Interviewer: What surface does this nanobody cover on its target, a Clostridium protein containing an RNA polymerase sigma-70 region 2 domain?

The target: MLENINEQVMIIKNDKERVSLFINEYKQFIIAYCNKSLKRYIDINNDDEYSIALMAFYESIKSYDISKGSFFSYAQRVIKFRLIDYYRKNKTLLNEKSIEEDKENKDKFF

The starting binder: QVQLQESGGGLVQAGGSLRLSCAASGNISDLSFLGWYRQAPGKEREFVAAISDAGFELYADSVKGRFTISRDNAKNTVYLQMNSLKPEDTAVYYCASSYLPYWGQGTQVTVSS

This is the structural model for those sequences.
Amino acid sequence: MLENINEQVMIIKNDKERVSLFINEYKQFIIAYCNKSLKRYIDINNDDEYSIALMAFYESIKSYDISKGSFFSYAQRVIKFRLIDYYRKNKTLLNEKSIEEDKENKDKFF
Amino acid sequence: QVQLQESGGGLVQAGGSLRLSCAASGNISDLSFLGWYRQAPGKEREFVAAISDAGFELYADSVKGRFTISRDNAKNTVYLQMNSLKPEDTAVYYCASSYLPYWGQGTQVTVSS
């Protein structure tokens, strides 16, 4: 099953329409990973994190090759880094950037 | 290092159209997505649309079919064509780079019934 997904990503990565369908097919993976990473249920209509994760998932498809390991593991890592980057740079809620904090605690919203 | 400047907002009747522009300047070589968020009074900011440097488009479900995002890489400008506008689209629209912190100042869109 995982090799089919890895191969599928390699086949579709340059076809915009197929990438769009693939992302839509795996929306629940993206949502579940956001929920796990943030330790809360995201609101896909109101939370910036969902759009960030979608963009990161797209970037993962475009940059994936077999040297990156399994696609989903790679995609999770890219999503995580982009979410961490988002929290560090968000000027509206995190004016006091907490760069020295342990990276395990990323759920600080206001 | 990156500056984003929105324009094109205004007052329009329901069913009408507006086209927003966002000019990006500065060091934009690493901006994979540029896009639009909006915030109505008393509500949280929400995603509207984004476009990658390769032309991949993302839309919020509430605007699919009515809004079209486009990008002119030669001018480093992103456009949001907003058709069939509804009073619910009333908000300040912000241009943003992928993964923030680069935001414009916002442009007001007001849709009257």

Designer: A mostly helical face, where target Val19, Ile23, Ile52, Met55 and Tyr58 lie among charged residues. Numbering runs sequentially along each chain, without an antibody scheme. All structures and binding effects here come from computation rather than measurement.

Interviewer: Each step edits the working design, the best binder so far. Its Ser52, in CDR2, touches and hydrogen-bonds to target Tyr58. After Ser52Val, does it bind more or less avidly?

Designer: Less avidly, the prediction says, and no reliable pose emerges. Valine lacks the hydroxyl, and its branch may crowd the ring.

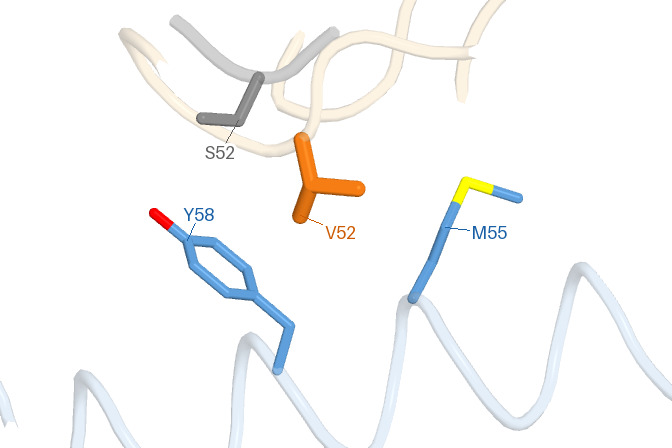
Ser52Val overlaid on the earlier pose near target Met55 and Tyr58, with the old side chain gray, the new one orange and target residues blue. Throughout, dashed lines are the polar contacts of just the one model drawn; the discussion ignores those that don't recur across predictions.

Interviewer: Binder Phe56, also in CDR2, rests against target Lys16, Val19, Ser20, Ile23 and Tyr58. Will the target be bound less tightly after Phe56Asp?

Designer: Yes, less tightly, as modelled. The binder's placement becomes uncertain, probably because burying a charge on this largely nonpolar patch is costly.

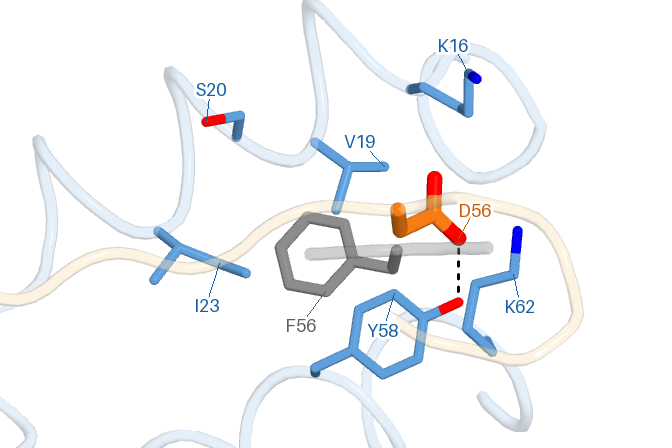
Phe56Asp beside target Val19, Ile23 and Tyr58.

Interviewer: Is Phe56Asn, on the same patch, favourable or unfavourable?

Designer: Unfavourable in the prediction, again without a clear pose. Asparagine is uncharged, so losing the large hydrophobic ring seems harmful in itself.

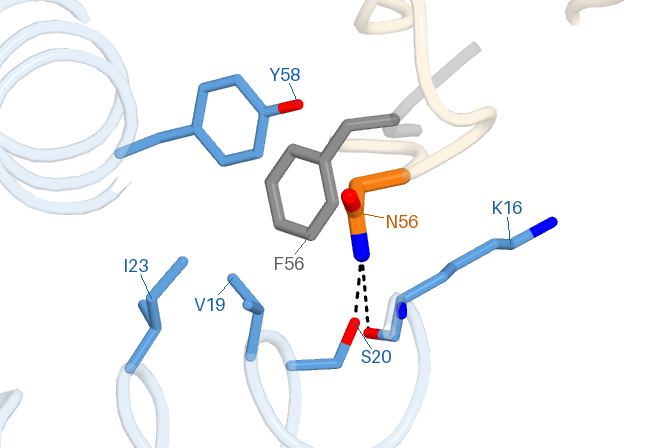
Phe56Asn beside target Val19, Ser20, Ile23 and Tyr58.

Interviewer: In CDR3, Pro101 leans on target Lys89. Is binding more or less avid after Pro101Arg?

Designer: Far more avid, by prediction, and this becomes the working design. Arginine still touches target Lys89 and forms a salt bridge with Asp85, which may outweigh repulsion from the target's Arg82 and Lys89.

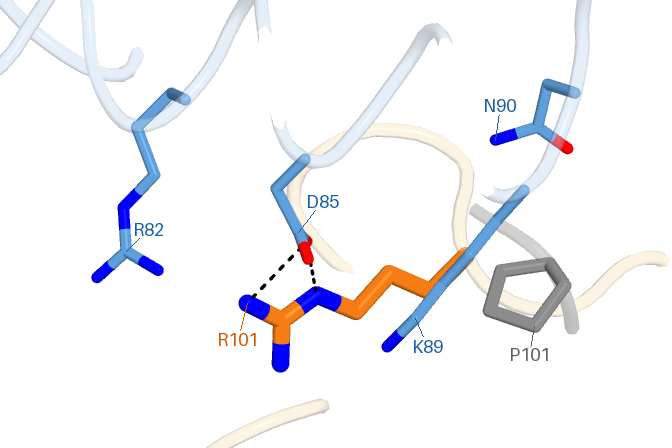
Pro101Arg among target Arg82, Asp85 and Lys89.

Interviewer: Take Ser52Thr, Tyr99Ala and Leu100Phe together. Ser52 bonds to target Tyr58. In CDR3, Tyr99 contacts target Ile52, Met55, Ala56 and Arg82 and hydrogen-bonds to Glu59, while Leu100 meets target Asp48, Ile52 and Tyr86. Is the target held less tightly?

Designer: Yes, far less tightly in the model, with no dependable pose. Alanine cannot replace tyrosine's ring or hydroxyl, a plausible cause, though any of the edits could contribute.

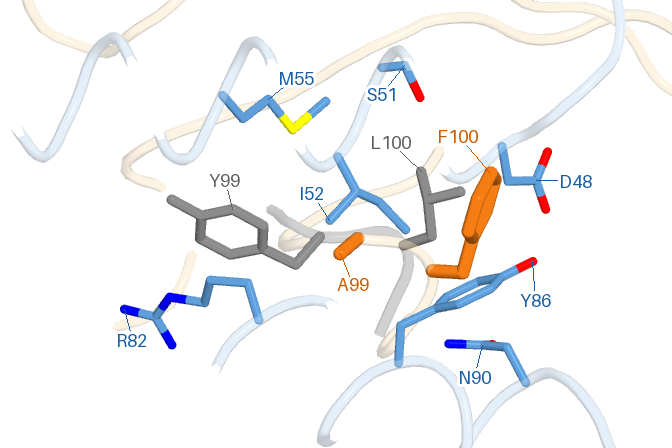
Tyr99Ala and Leu100Phe overlaid on the earlier pose near target Ile52, Met55 and Tyr86.

Interviewer: Gly55 in CDR2 only grazes target Lys16. Is Gly55Arg favourable or unfavourable?

Designer: Neither; it is predicted to be neutral and is not kept. Binder Phe56 gains contact with target Lys16, but the arginine hardly engages, which may explain why little changes.

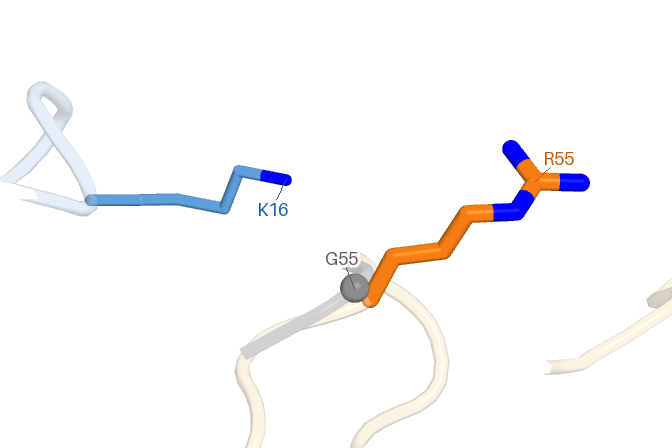
Gly55Arg near target Lys16.

Interviewer: Phe33 in CDR1 lies against target Met55 and Tyr58, binder Ala50 skims that methionine, and Ser52 bonds to that tyrosine. After Phe33Lys, Ala50Thr and Ser52Leu, is binding more or less avid?

Designer: Far less avid, as computed, and the pose is unresolved. A charge replacing a ring, or crowding from the larger CDR2 residues, could be responsible.

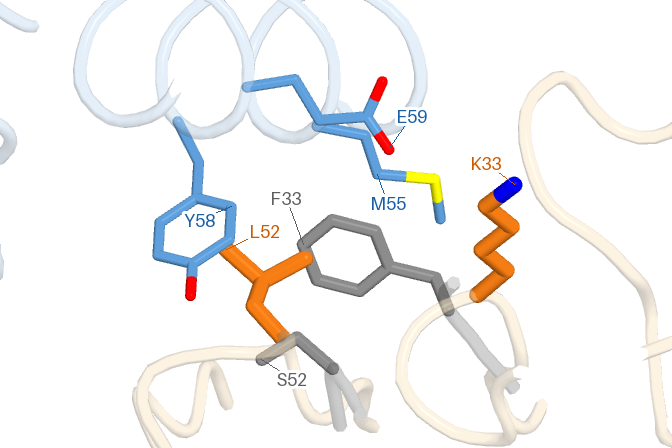
Ser52Leu and Phe33Lys overlaid on the earlier pose near target Met55, Tyr58 and Glu59.

Interviewer: Will Ser52Ile alone, at that contact with target Tyr58, loosen the hold?

Designer: Yes, the predicted hold is far looser, with no trustworthy placement. As with valine, a branched nonpolar group seems ill suited to a spot that accommodates a small hydroxyl.

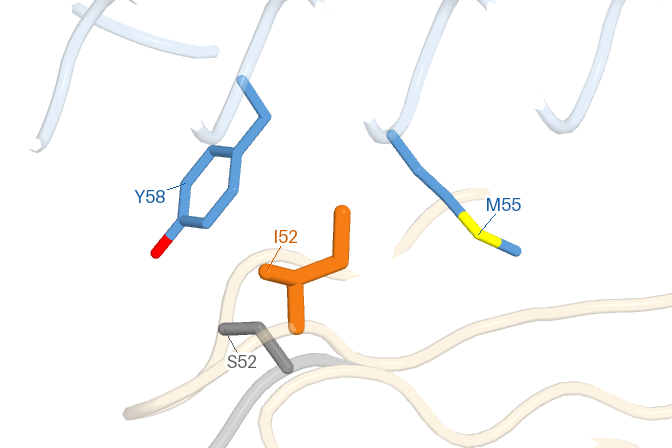
Ser52Ile overlaid on the earlier pose near target Met55 and Tyr58.

Interviewer: Binder Arg101 pairs with target Asp85, close to Arg82 and Lys89. Is Arg101Asp favourable or unfavourable?

Designer: Favourable in the model, and it is carried forward. Aspartate forms a salt bridge with target Lys89, and framework Phe47 gains a backbone hydrogen bond with target Asp47. Either charge finds a partner here, as proline cannot, but a negative one probably suits the basic neighbours better.

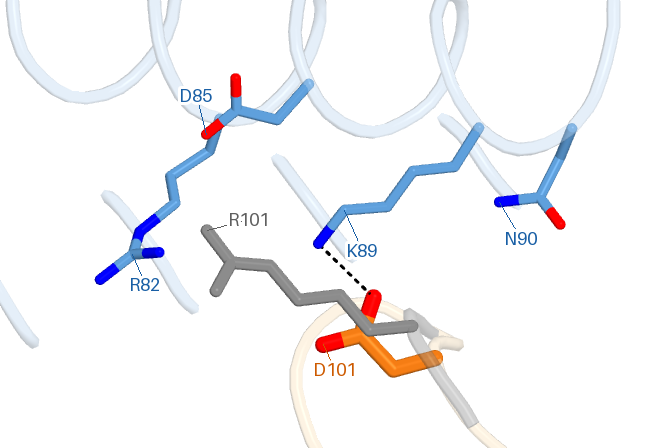
Arg101Asp among target Arg82, Asp85 and Lys89.

Interviewer: Binder Phe56 now covers target Val19, Ser20, Ile23 and Tyr58. Does it bind more or less avidly after Phe56Leu?

Designer: Less avidly, the prediction suggests. Leucine reaches the same residues, so the contacts alone don't explain it. Perhaps a flat aromatic ring fills the patch better.

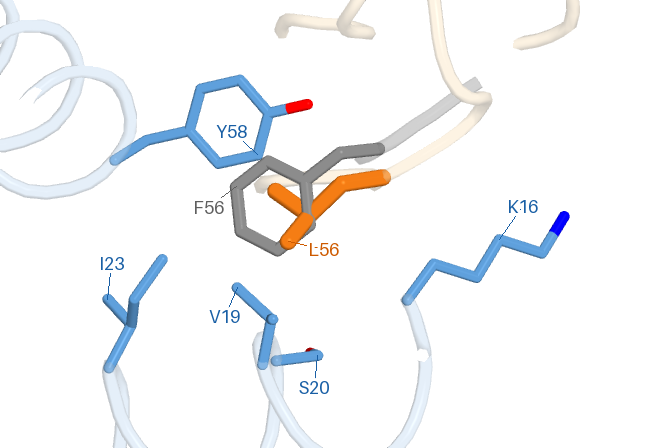
Phe56Leu beside target Val19, Ser20, Ile23 and Tyr58.

Interviewer: Binder Ser52 touches target Tyr58, Ala54 brushes target Lys16 and Tyr58, and Leu100 sits against target Asp48, Ile52 and Tyr86. Is binding less tight after Ser52Arg, Ala54Gly and Leu100Lys?

Designer: Yes, it is expected to be far less tight, and no convincing complex appears. Arginine may not fit, glycine may loosen the loop, and lysine brings charge to a partly hydrophobic site. Their effects can't be separated.

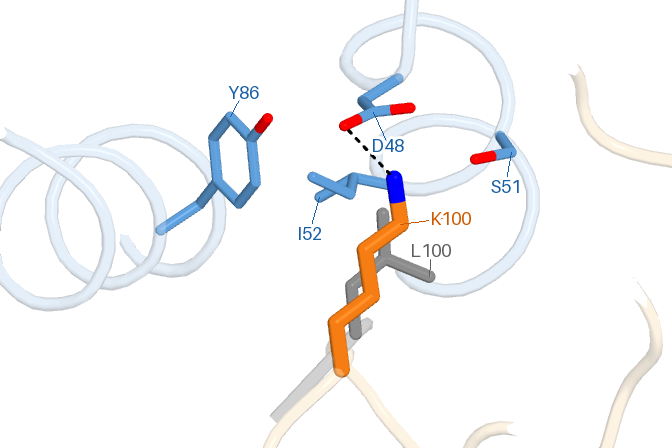
Leu100Lys near target Asp48, Ile52 and Tyr86.

Interviewer: Binder Leu58 contacts target Leu54, Tyr99 hydrogen-bonds to target Glu59 and the Met55 backbone, and Asp101 pairs with target Lys89. Are Leu58Phe, Tyr99Leu and Asp101Asn together favourable or unfavourable?

Designer: Strongly unfavourable, by prediction, leaving the pose in doubt. Leucine has no hydroxyl and asparagine no charge, so lost polar interactions may contribute, as may the added bulk at binder position 58.

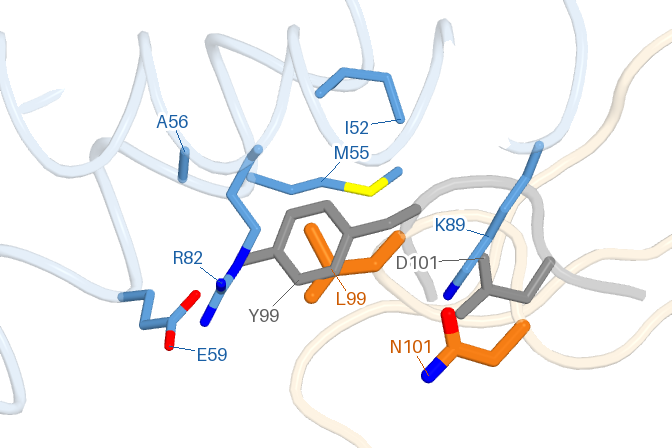
Tyr99Leu and Asp101Asn near target Met55, Glu59 and Lys89.

Interviewer: Binder Ser52 and Phe56 both touch target Tyr58, and Tyr99 lies against target Ile52, Met55, Ala56 and Arg82. After Ser52Leu, Phe56Lys and Tyr99Arg, is binding more or less avid?

Designer: Far less avid in the model, which cannot place the binder reliably. Trading aromatic rings for positive charges near target Lys16 and Arg82 could hurt, as could enlarging the serine.

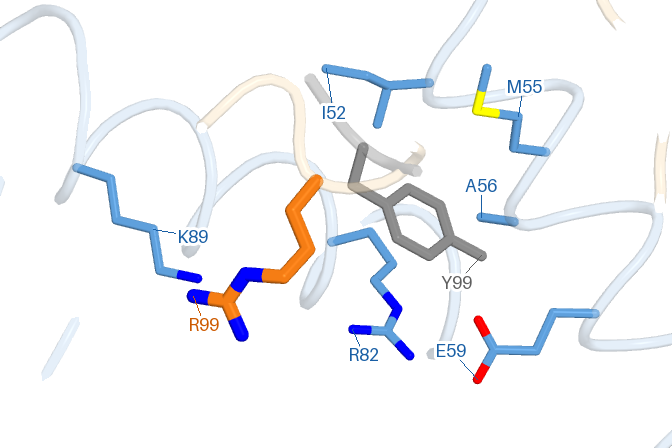
Tyr99Arg overlaid on the earlier pose near target Met55, Glu59 and Arg82.

Interviewer: Within CDR3, Tyr99 bonds to target Glu59, Leu100 touches target Ile52 and Tyr86, and Asp101 pairs with target Lys89. Will the target be bound less tightly after Tyr99Pro, Leu100Phe and Asp101Phe?

Designer: Yes, less tightly, as computed, and the pose shifts. Pro99 meets target Arg82, Phe100 makes a backbone hydrogen bond with target Lys89, and Phe101 covers target Ile52, Asp85, Tyr86 and Lys89. The new contacts apparently don't repay the losses, which include framework Tyr37's bond to target Ser51 and framework Arg45's salt bridge with target Asp48.

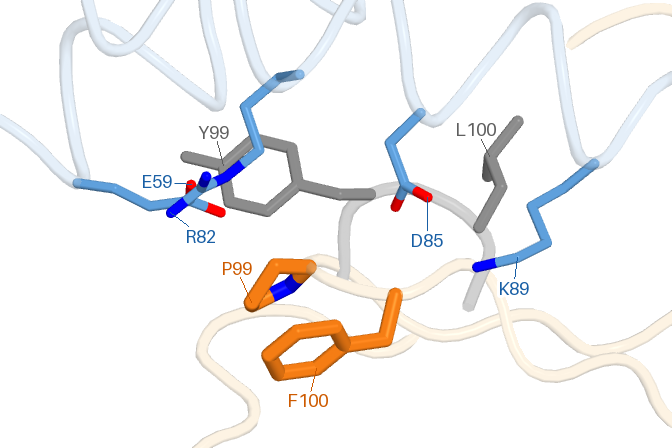
Tyr99Pro and Leu100Phe near target Glu59, Arg82 and Lys89, with the old binder overlaid on the new pose.

Interviewer: Ile28 in CDR1 has no lasting target contact. Binder Ala54 and Gly55 just skim target Lys16, the alanine also brushing target Tyr58. Are Ile28Ser, Ala54Asp and Gly55Arg favourable or unfavourable?

Designer: Favourable, the prediction says, and all three enter the working design. Asp54 forms a salt bridge with target Lys62, a hydrogen bond with Tyr58 and a backbone hydrogen bond with Lys16, while binder Ser52 loses its packing against that tyrosine. Ser28 and Arg55 engage little or not at all. The contacts suggest a role for aspartate, but no variant isolates it.

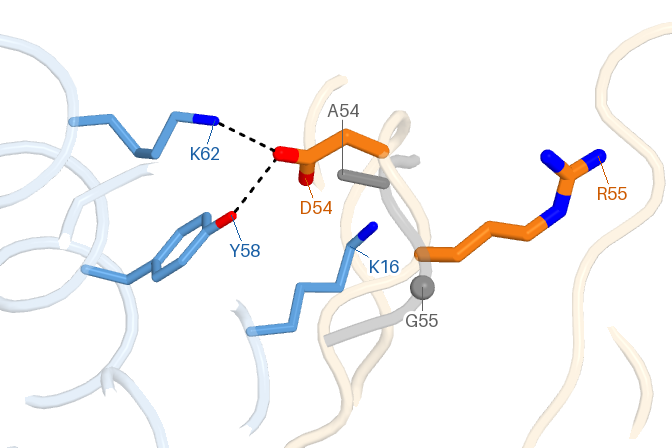
Ala54Asp and Gly55Arg near target Lys16, Tyr58 and Lys62.

Interviewer: Binder Leu100 nestles against target Asp48, Ile52 and Tyr86. After Leu100Tyr, is binding more or less avid?

Designer: Far less avid, as modelled. Tyrosine keeps those contacts and adds a hydrogen bond to target Ser51. However, binder Tyr37 no longer rests against that serine, and Tyr99 loses its bond to the target's Met55 backbone. The larger ring may be displacing its neighbours.

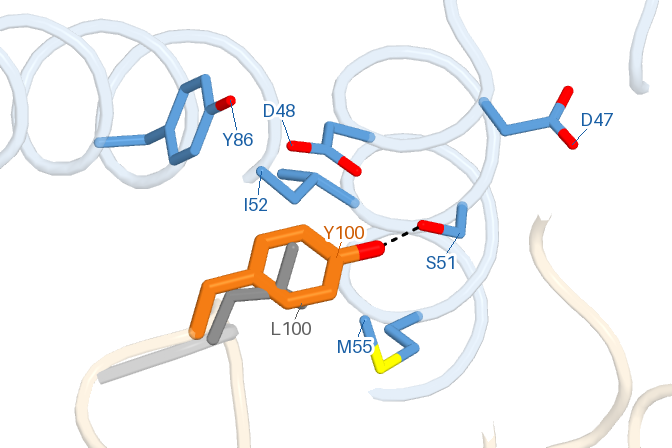
Leu100Tyr near target Asp48, Ser51, Ile52 and Tyr86, with the old binder overlaid on the new pose.

Interviewer: Binder Phe33 touches target Met55 and Tyr58, Arg55 grazes target Lys16, and Phe56 covers the patch around target Val19 and Ile23. Is the target bound less tightly after Phe33Trp, Arg55Ser and Phe56Trp?

Designer: No, about equally tightly by prediction, so the working design stays. Trp33 adds a hydrogen bond to target Glu59, and Trp56 adds one to target Ser20 but leaves Val19. Binder Leu58 loses contact with target Met55, and Tyr99 its bond to the target's Ala56 backbone. Gains and losses may cancel.

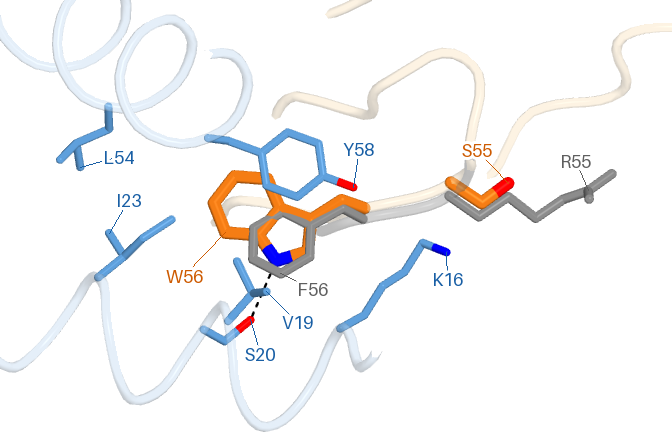
Phe56Trp and Arg55Ser near target Lys16, Ser20, Ile23 and Tyr58.

Interviewer: Which variant ranks best overall?

Designer: The one carrying Ile28Ser, Ala54Asp, Gly55Arg and Pro101Asp. It is predicted to bind far better than the start, with a confidently modelled interface.

Its sequence: QVQLQESGGGLVQAGGSLRLSCAASGNSSDLSFLGWYRQAPGKEREFVAAISDDRFELYADSVKGRFTISRDNAKNTVYLQMNSLKPEDTAVYYCASSYLDYWGQGTQVTVSS

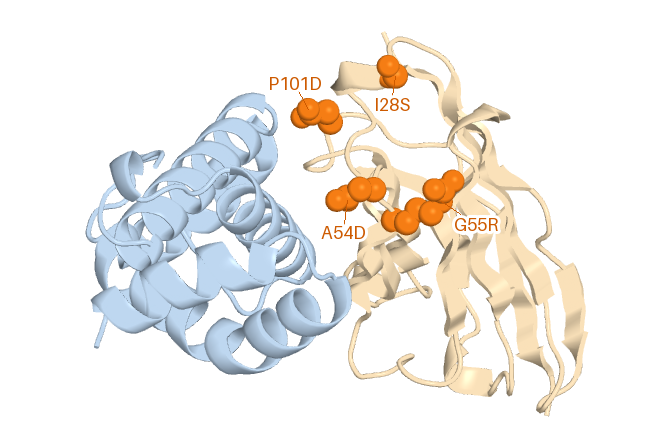
The whole final complex, with the target pale blue, the binder pale orange and side chains that differ from the start as orange spheres.

Interviewer: What does this target want from a binder?

Designer: The predictions favour an aromatic ring at binder position 56, over target Val19 and Ile23, a small serine at binder 52, and leucine at binder 100, against target Ile52 and Tyr86. They also favour designs that keep Tyr99 and an aromatic residue at 33 around target Met55, although those positions change only alongside others. Framework Tyr37, Arg45 and Phe47 add support around target Asp47, Asp48 and Ser51.

Around that core, they favour charges with partners: aspartate at binder 101 for target Lys89 and, less certainly, aspartate at binder 54 for target Lys62. Binder position 55 seems tolerant. They disfavour larger nonpolar side chains at binder 52, acidic, small polar or aliphatic replacements at 56, and tyrosine at 100, even though it adds a hydrogen bond.